Client: The target is a DUF1413 domain-containing protein from Aeromonas: MNMLNTAQIAQAQQLVDNMAKGTYTVKQIFGTSWANVPKKNLYGKCFKDAVMNGKINNIGFNTIKSNNHNVYDIK

The starting nanobody, numbered sequentially along its chain, is: QVQLQESGGGLVQAGGSLRLSCAASGSISSIDRMGWYRQAPGKQRELLASISSDGDTNYADSVKDRFTISRDNAKNTVYLQINSLKPEDTAVYYCNSLVLLPSGSFRQYWGQGTQVTVSS

Here is the predicted structure of the unmutated complex.
């Protein structure tokens, strides 16, 4: 897997749509559902790519706050 | 198979408080998180607060200092305490649940809504 598939994009979009405006990691966006994600490091990379390529709406990669781990702004 | 019933709305003077309740019934073990939304006439529905099944809370910046979401697991009920109410808080307030399906997708369930009216 080098990118999220259609079902994974839909799942991520539903979670993003149910977050308040703010700054979050992918783990925080998933909440308790993060336990169900296989290969979490690979997923995190693919999630970043999906955000940066506009595949997921109302979310952006925060280049300023992303130092040791990726954080995202939800609008 | 999740049913949500809101209560606690009403007419209140500016500066007042209300506690909204949302009782969940049915297939509640699959609920990932529950939240409160509101919709004023002519406006889009906006997310105010959510609480996950493990108790993590999340708030919109616009209400963070005035609203508090909480949960009573024994009653399968979430609450929204709304303080320092202003006329612009007048809206229908909706409870929402996000249910994780076996497919990995989520399904939303909505309550019928409860009216909050804030007089000046």
């Amino acid at each position: 897997m080098n990118m999220l598939n259609t079902a994974q994009i839909a799942q991520a979009q539903q979670l993003v749509d149910n977050m308040a405006k703010g700054t979050y990691t992918v783990k925080q966006i998933f909440g308790t559902s993060w336990a169900n994600v296989p290969k979490k490091n690979l997923y995190g990379k693919c999630f970043k790519d999906a955000v940066m390529n506009g595949k997921i709406n109302n979310i952006g990669f925060n280049t300023i706050k992303s130092n040791n781990h990726n954080v995202y702004d939800i609008k | 198979q999740v049913q949500l019933q809101e209560s606690g709305g009403g007419l209140v003077q500016a500066g007042g408080s209300l506690r909204l309740s949302c009782a969940a019934s049915g297939s509640i073990s699959s609920i990932d998180r529950m939240g409160w939304y509101r919709q004023a006439p002519g406006k889009q529905r906006e997310l105010l607060a959510s609480i996950s099944s493990d108790g993590d809370t999340n708030y919109a910046d616009s209400v963070k200092d005035r609203f508090t979401i909480s949960r009573d697991n024994a009653k399968n009920t979430v609450y929204l305490q709304i303080n320092s109410l202003k006329p612009e808080d007048t809206a229908v307030y909706y409870c929402n649940s996000l249910v994780l399906l076996p497919s990995g997708s989520f399904r939303q369930y909505w309550g019928q809504g409860t009216q909050v009216t804030v007089s000046s």

Consultant: All structures and outcomes here are computed predictions, with no binding measurements behind them.

Client: What does Q108R do?

Consultant: It is predicted to destabilize the complex. Gln108, in the binder's CDR3, only grazes target Asn18, and with arginine no reliable binding arrangement emerges. A longer, charged side chain may fit poorly here, though so faint a contact explains little.

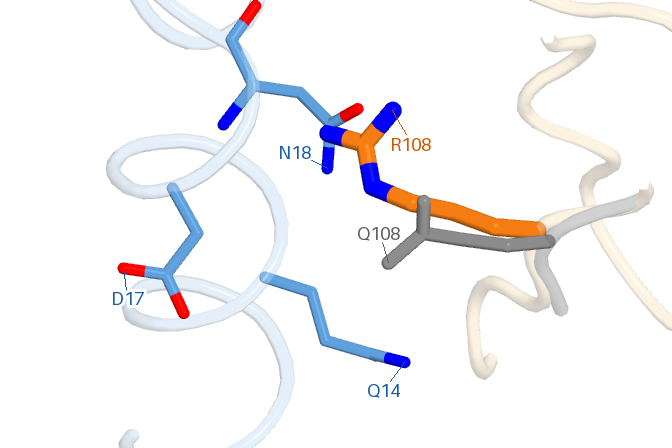
Q108R is overlaid on the baseline near target Gln14, Asp17 and Asn18, with the old side chain gray, the new one orange and target residues blue. Only one of the repeated predictions is pictured each time, with dashes for its possible hydrogen bonds; the text goes by what most predictions agree on, which may be fewer bonds.

Client: How about F106L/R107N, also in CDR3?

Consultant: The pair underperforms in silico. Binder Phe106 rests against target Gln11, Gln14 and Leu15, and its backbone hydrogen-bonds to Gln14, while binder Arg107 has no lasting contact. The candidate's placement is uncertain. Losing the ring is a plausible cause, but the two mutations cannot be separated.

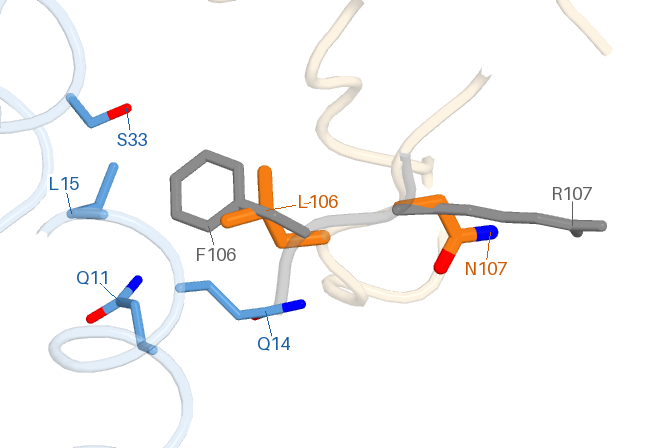
F106L/R107N is overlaid near target Gln11, Gln14 and Leu15.

Client: And L98N?

Consultant: The predicted effect is negative. Leu98 in CDR3 lies against target Asn18, and with asparagine the binder finds no dependable position. A polar target residue does not necessarily want a polar partner, since its side chain also offers a surface to lean on.

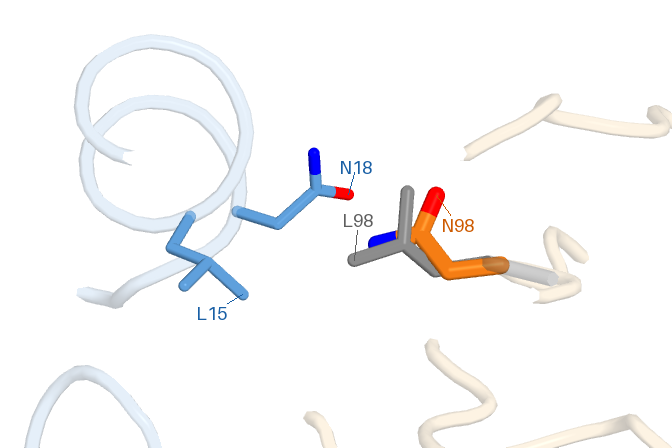
L98N is overlaid near target Leu15 and Asn18.

Client: What about the longer amide, L98Q?

Consultant: It is also expected to reduce affinity. Glutamine has more reach, but no clear docking replaces leucine's contact with target Asn18. That suggests asparagine's shortness is not the whole problem.

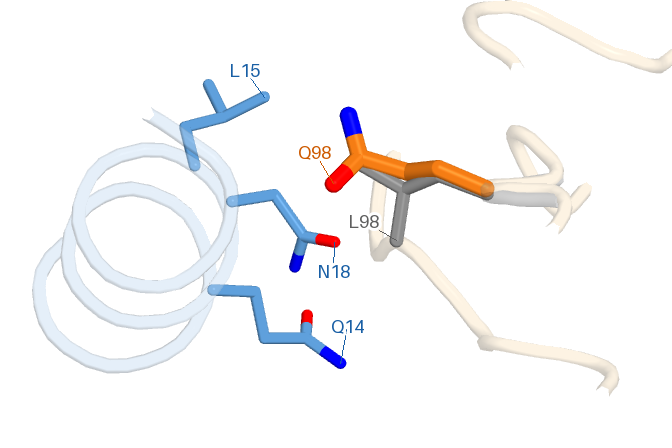
L98Q is overlaid near target Gln14, Leu15 and Asn18.

Client: How does S50Q fare?

Consultant: The modelled interface deteriorates. Ser50 in CDR2 just brushes target Asn18, and glutamine leaves the binder's placement unresolved. There may be little room here for a larger side chain.

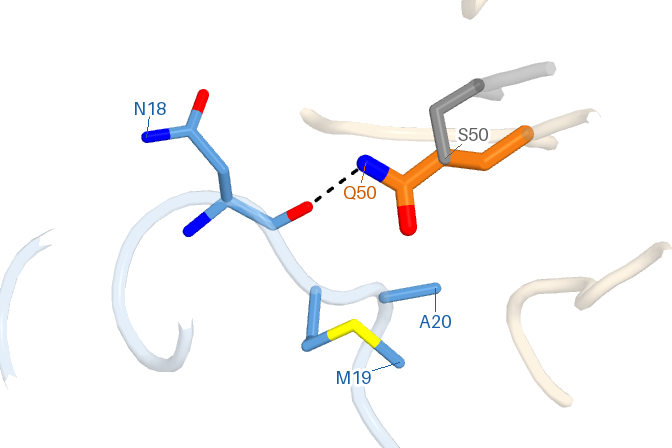
S50Q is shown with target Asn18, Met19 and Ala20.

Client: What happens with L98Y?

Consultant: It underperforms in silico. Tyrosine replaces the leucine against target Asn18 with a broad ring and a hydroxyl, and no convincing arrangement results. Taken with the two amides, this suggests the position suits a medium-sized, nonpolar side chain.

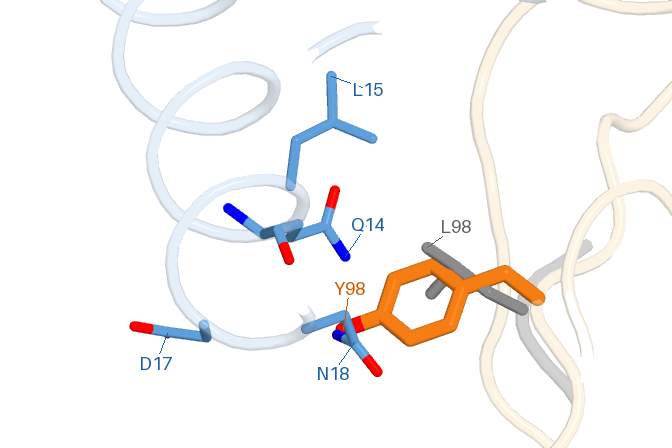
L98Y is overlaid near target Gln14, Leu15 and Asn18.

Client: And N96Y/F106P?

Consultant: This candidate is predicted to destabilize the complex, and its docking is uncertain. Asn96 in CDR3 hardly reaches target Asn18, and tyrosine adds bulk there. Proline removes the binder's ring from target Gln11, Gln14 and Leu15, and lacks the backbone NH that can donate a hydrogen bond. Either mutation could be responsible.

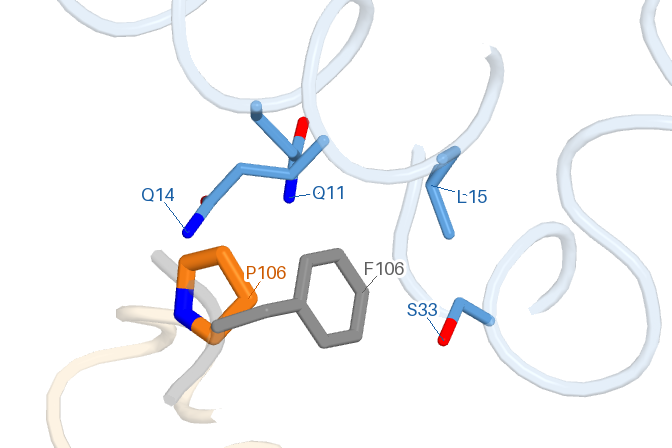
F106P, from N96Y/F106P, is overlaid near target Gln11, Gln14 and Leu15.

Client: What does S105L do?

Consultant: The modelled interface improves. Ser105 in CDR3 only skims target Gln14, whereas leucine settles against Ala10, Gln11 and Gln14 on the target helix. Covering alanine's methyl group and the glutamines' carbon chains probably outweighs the loss of binder Arg33's hydrogen bond to the target's Ile29 backbone. S105L joins the baseline.

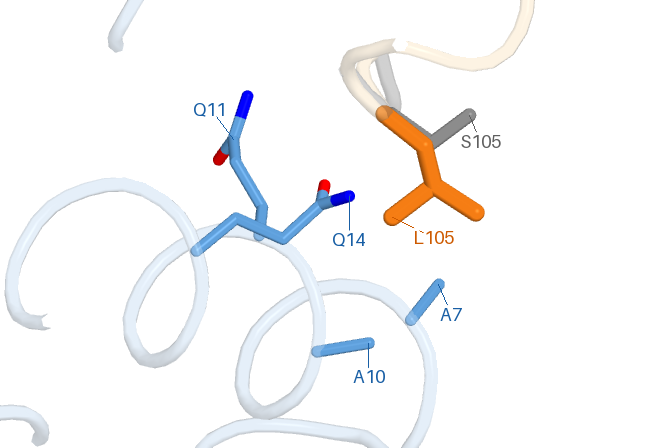
S105L is shown with target Ala10, Gln11 and Gln14.

Client: How does F106Y compare with that baseline?

Consultant: It is expected to reduce affinity sharply. Binder Phe106 sits against target Gln14 and Leu15 and keeps its backbone bond to Gln14, but the tyrosine version has no trustworthy placement. The only addition is a hydroxyl, so the ring's tip may occupy a tight spot unsuited to a polar group.

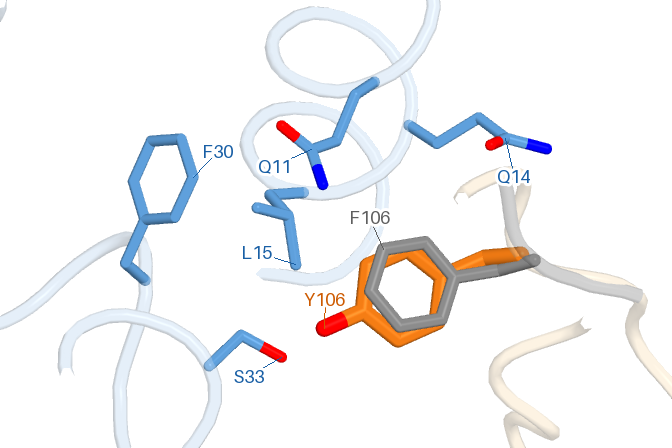
F106Y is overlaid near target Gln14, Leu15 and Phe30.

Client: What about N58T?

Consultant: The predicted effect is negative. Asn58 in CDR2 hydrogen-bonds to target Tyr24 and the backbone of Ala20, while threonine merely rests against Tyr24. Binder Arg33 regains its bond to the target's Ile29 backbone, which apparently does not compensate.

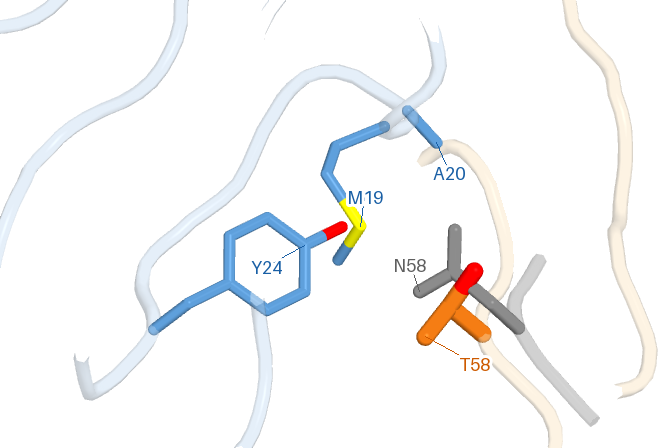
N58T is shown with target Met19, Ala20 and Tyr24.

Client: And N58I?

Consultant: The modelled interface deteriorates badly. Isoleucine's side chain cannot make either hydrogen bond to target Ala20 or Tyr24, and the binder has no well-defined position. Like threonine, it branches close to the backbone, which may be awkward here.

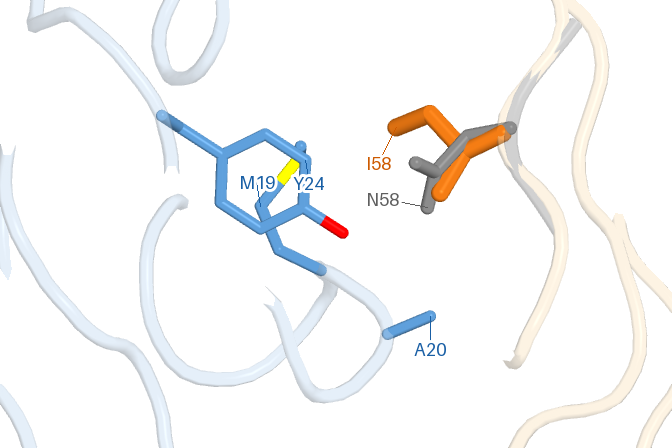
N58I is overlaid near target Met19, Ala20 and Tyr24.

Client: What comes of D32N/N58S?

Consultant: The pair is predicted to stabilize the complex. In CDR1, Asp32 hydrogen-bonds to target Thr32 and Ser33. Asparagine keeps Ser33 and exchanges Thr32 for the Phe30 backbone, perhaps because its amide can donate to a carbonyl. Binder Arg33 shifts its bond from the target's Phe30 backbone to that of Ile29.

Binder Ser58 gives up asparagine's two hydrogen bonds and nestles against target Tyr24, so those bonds are not indispensable in this combination. Neither mutation can take the credit alone, and both enter the baseline.

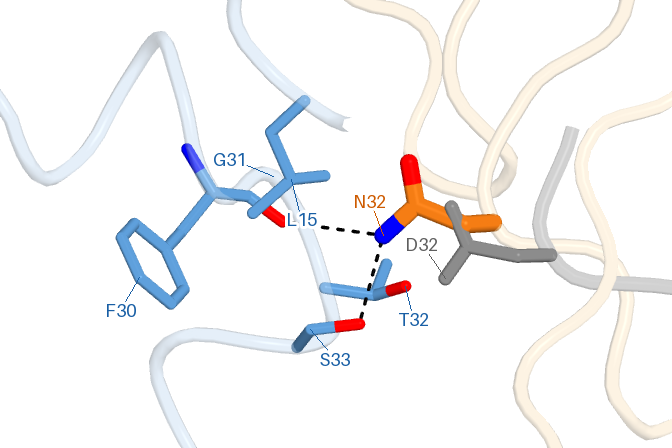
D32N, from D32N/N58S, is shown with target Phe30, Thr32 and Ser33.

Client: How does D56F do?

Consultant: It outperforms the baseline in silico by a wide margin. Asp56 in CDR2 has no persistent contact, whereas phenylalanine lies against target Met19, Tyr24 and Gln28. Methionine and tyrosine are good partners for an aromatic ring, so newly buried nonpolar surface is the likely reason. Binder Arg33 also gains a hydrogen bond to the target's Asn18 backbone. D56F is carried forward.

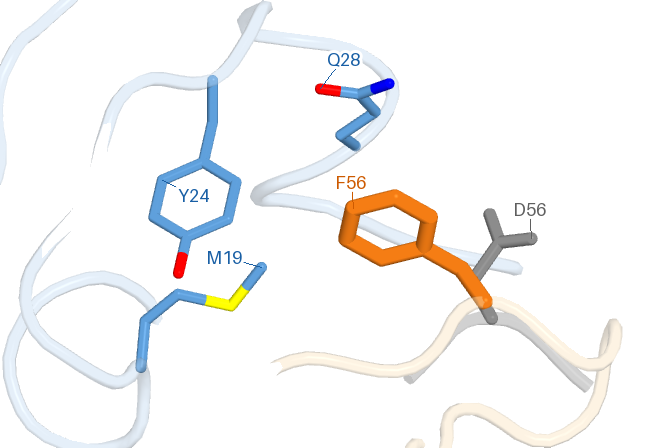
D56F is shown with target Met19, Tyr24 and Gln28.

Client: And D54I/F106S?

Consultant: The predicted effect is strongly negative, with no reliable docking. Asp54 in CDR2 leans on target Thr32, and isoleucine changes both its shape and its charge. Serine strips away the ring that covers target Gln14 and Leu15. That loss fits the other results at binder position 106, but D54I may contribute too.

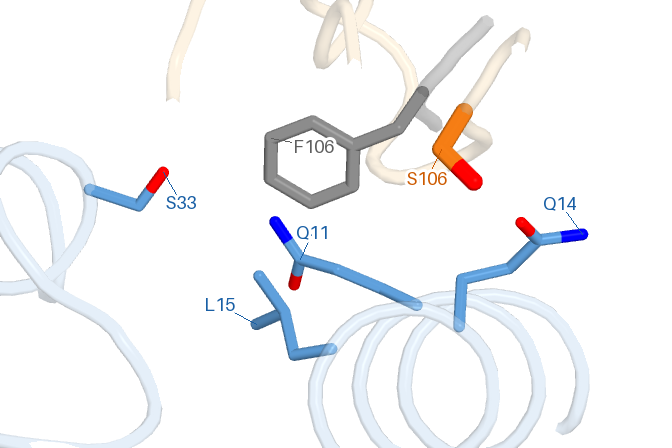
F106S, from D54I/F106S, is shown with target Gln11, Gln14 and Leu15.

Client: What about F56N/F106T?

Consultant: It is expected to reduce affinity greatly, and the binder's placement becomes unclear. Smaller polar side chains replace two rings, one against target Met19, Tyr24 and Gln28, the other against Gln14 and Leu15. Both patches presumably lose their cover, though each one's share is unknown.

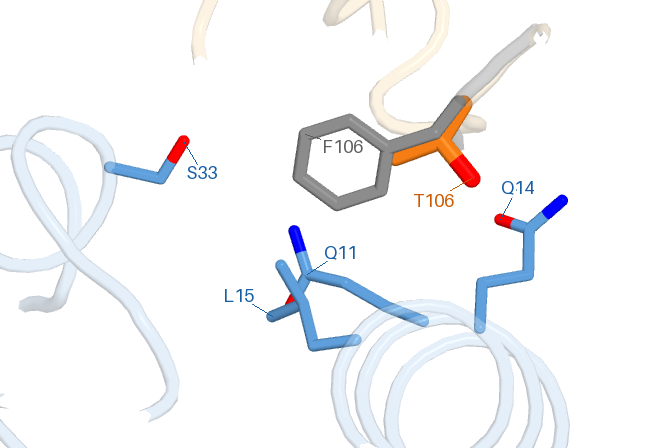
F106T, from F56N/F106T, is overlaid near target Gln11, Gln14 and Leu15.

Client: What does F106V do by itself?

Consultant: It is predicted to destabilize the complex severely. Valine touches target Gln11 and Gln14, but loses Leu15 and the backbone bond to Gln14. The binder's neighboring Leu105 also comes away from target Ala10 and Gln11. Being nonpolar seems insufficient: the ring probably reaches Leu15 and holds the surrounding loop in place.

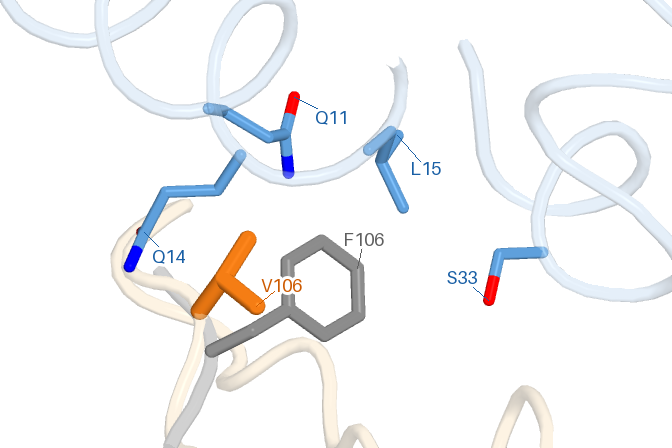
F106V is shown with target Gln11, Gln14 and Leu15.

Client: How does I31S fare?

Consultant: It underperforms markedly in silico. Ile31 in CDR1 only grazes target Thr32, and serine makes no steady contact. Elsewhere, binder Asn32 gains a hydrogen bond to the target's Ser33 backbone, binder Ser53 gains one to target Thr32, and binder Leu47 meets target Asn18. These contacts do not explain the drop; isoleucine may help shape its own loop.

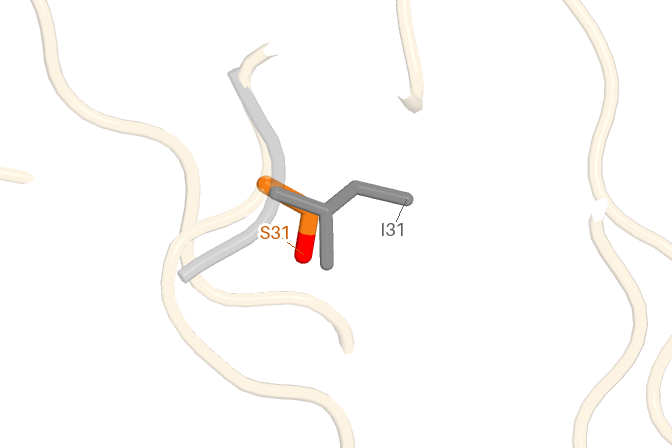
I31S is shown with no target residue close enough to draw.

Client: And Y59M?

Consultant: The predicted effect is about neutral, so the baseline stands. Tyrosine and methionine at this CDR2 position both just skim target Ala20 and Lys21, which suggests a tolerant edge of the interface. Binder Leu47 gains contact with target Asn18, to no evident benefit.

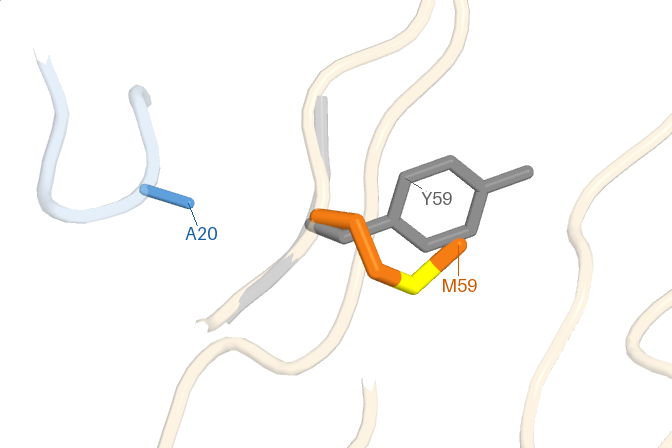
Y59M is shown with target Ala20.

Client: What about Q108N?

Consultant: The modelled interface is essentially unchanged, and the mutation is not kept. Both amides barely reach target Asn18. Shortening this CDR3 side chain seems harmless, unlike the earlier switch to arginine.

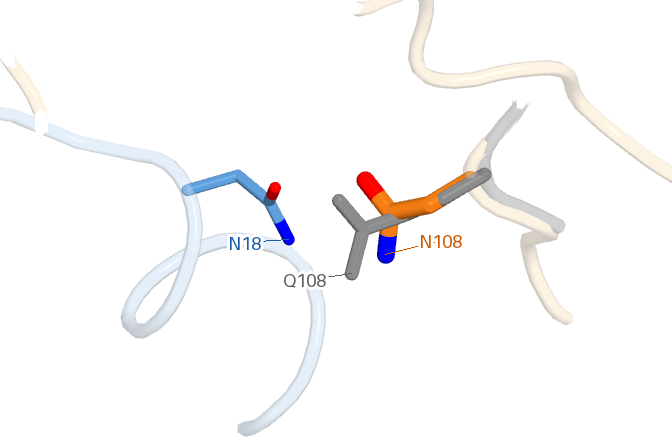
Q108N is shown with target Asn18.

Client: Which design comes out best overall?

Consultant: The one carrying D32N/D56F/N58S/S105L, which far outperforms the start in silico and has a confidently modelled interface. Its sequence is: QVQLQESGGGLVQAGGSLRLSCAASGSISSINRMGWYRQAPGKQRELLASISSDGFTSYADSVKDRFTISRDNAKNTVYLQINSLKPEDTAVYYCNSLVLLPSGLFRQYWGQGTQVTVSS

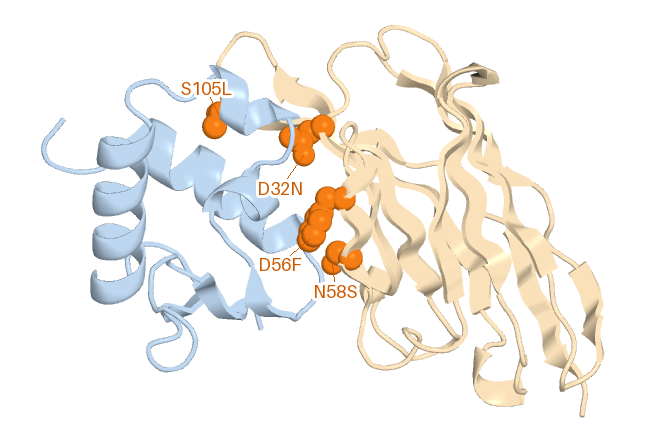
The whole final complex is shown with the target pale blue, the binder pale orange and the mutated side chains as orange spheres.

Client: What does this target want from a binder?

Consultant: The predictions favor nonpolar cover on two patches. On the target helix, binder Leu105 covers Ala10, Gln11 and Gln14, and binder Phe106 covers Gln14 and Leu15, supported by backbone hydrogen bonds from binder Gly104 and Phe106. On the other patch, an aromatic ring at binder position 56 covers target Met19, Tyr24 and Gln28.

Between them, target Asn18 takes a hydrogen bond from framework Tyr37 and contact from binder Leu98, while framework Leu47 rests on target Met19 and Ala20. Polar side chains suit the surroundings. In the final model, binder Asn32 bonds to target Ser33 and the Phe30 backbone, binder Arg33 to the backbones of target Leu15, Asn18 and Ile29, and binder Ser58 to target Tyr24. Binder Asp54 leans on target Thr32.

On the binder, the predictions argue against replacing Phe106, even with tyrosine, and against amides or tyrosine at 98, threonine or isoleucine at 58, glutamine at 50 and arginine at 108. They also favor keeping Ile31, although it scarcely touches the target.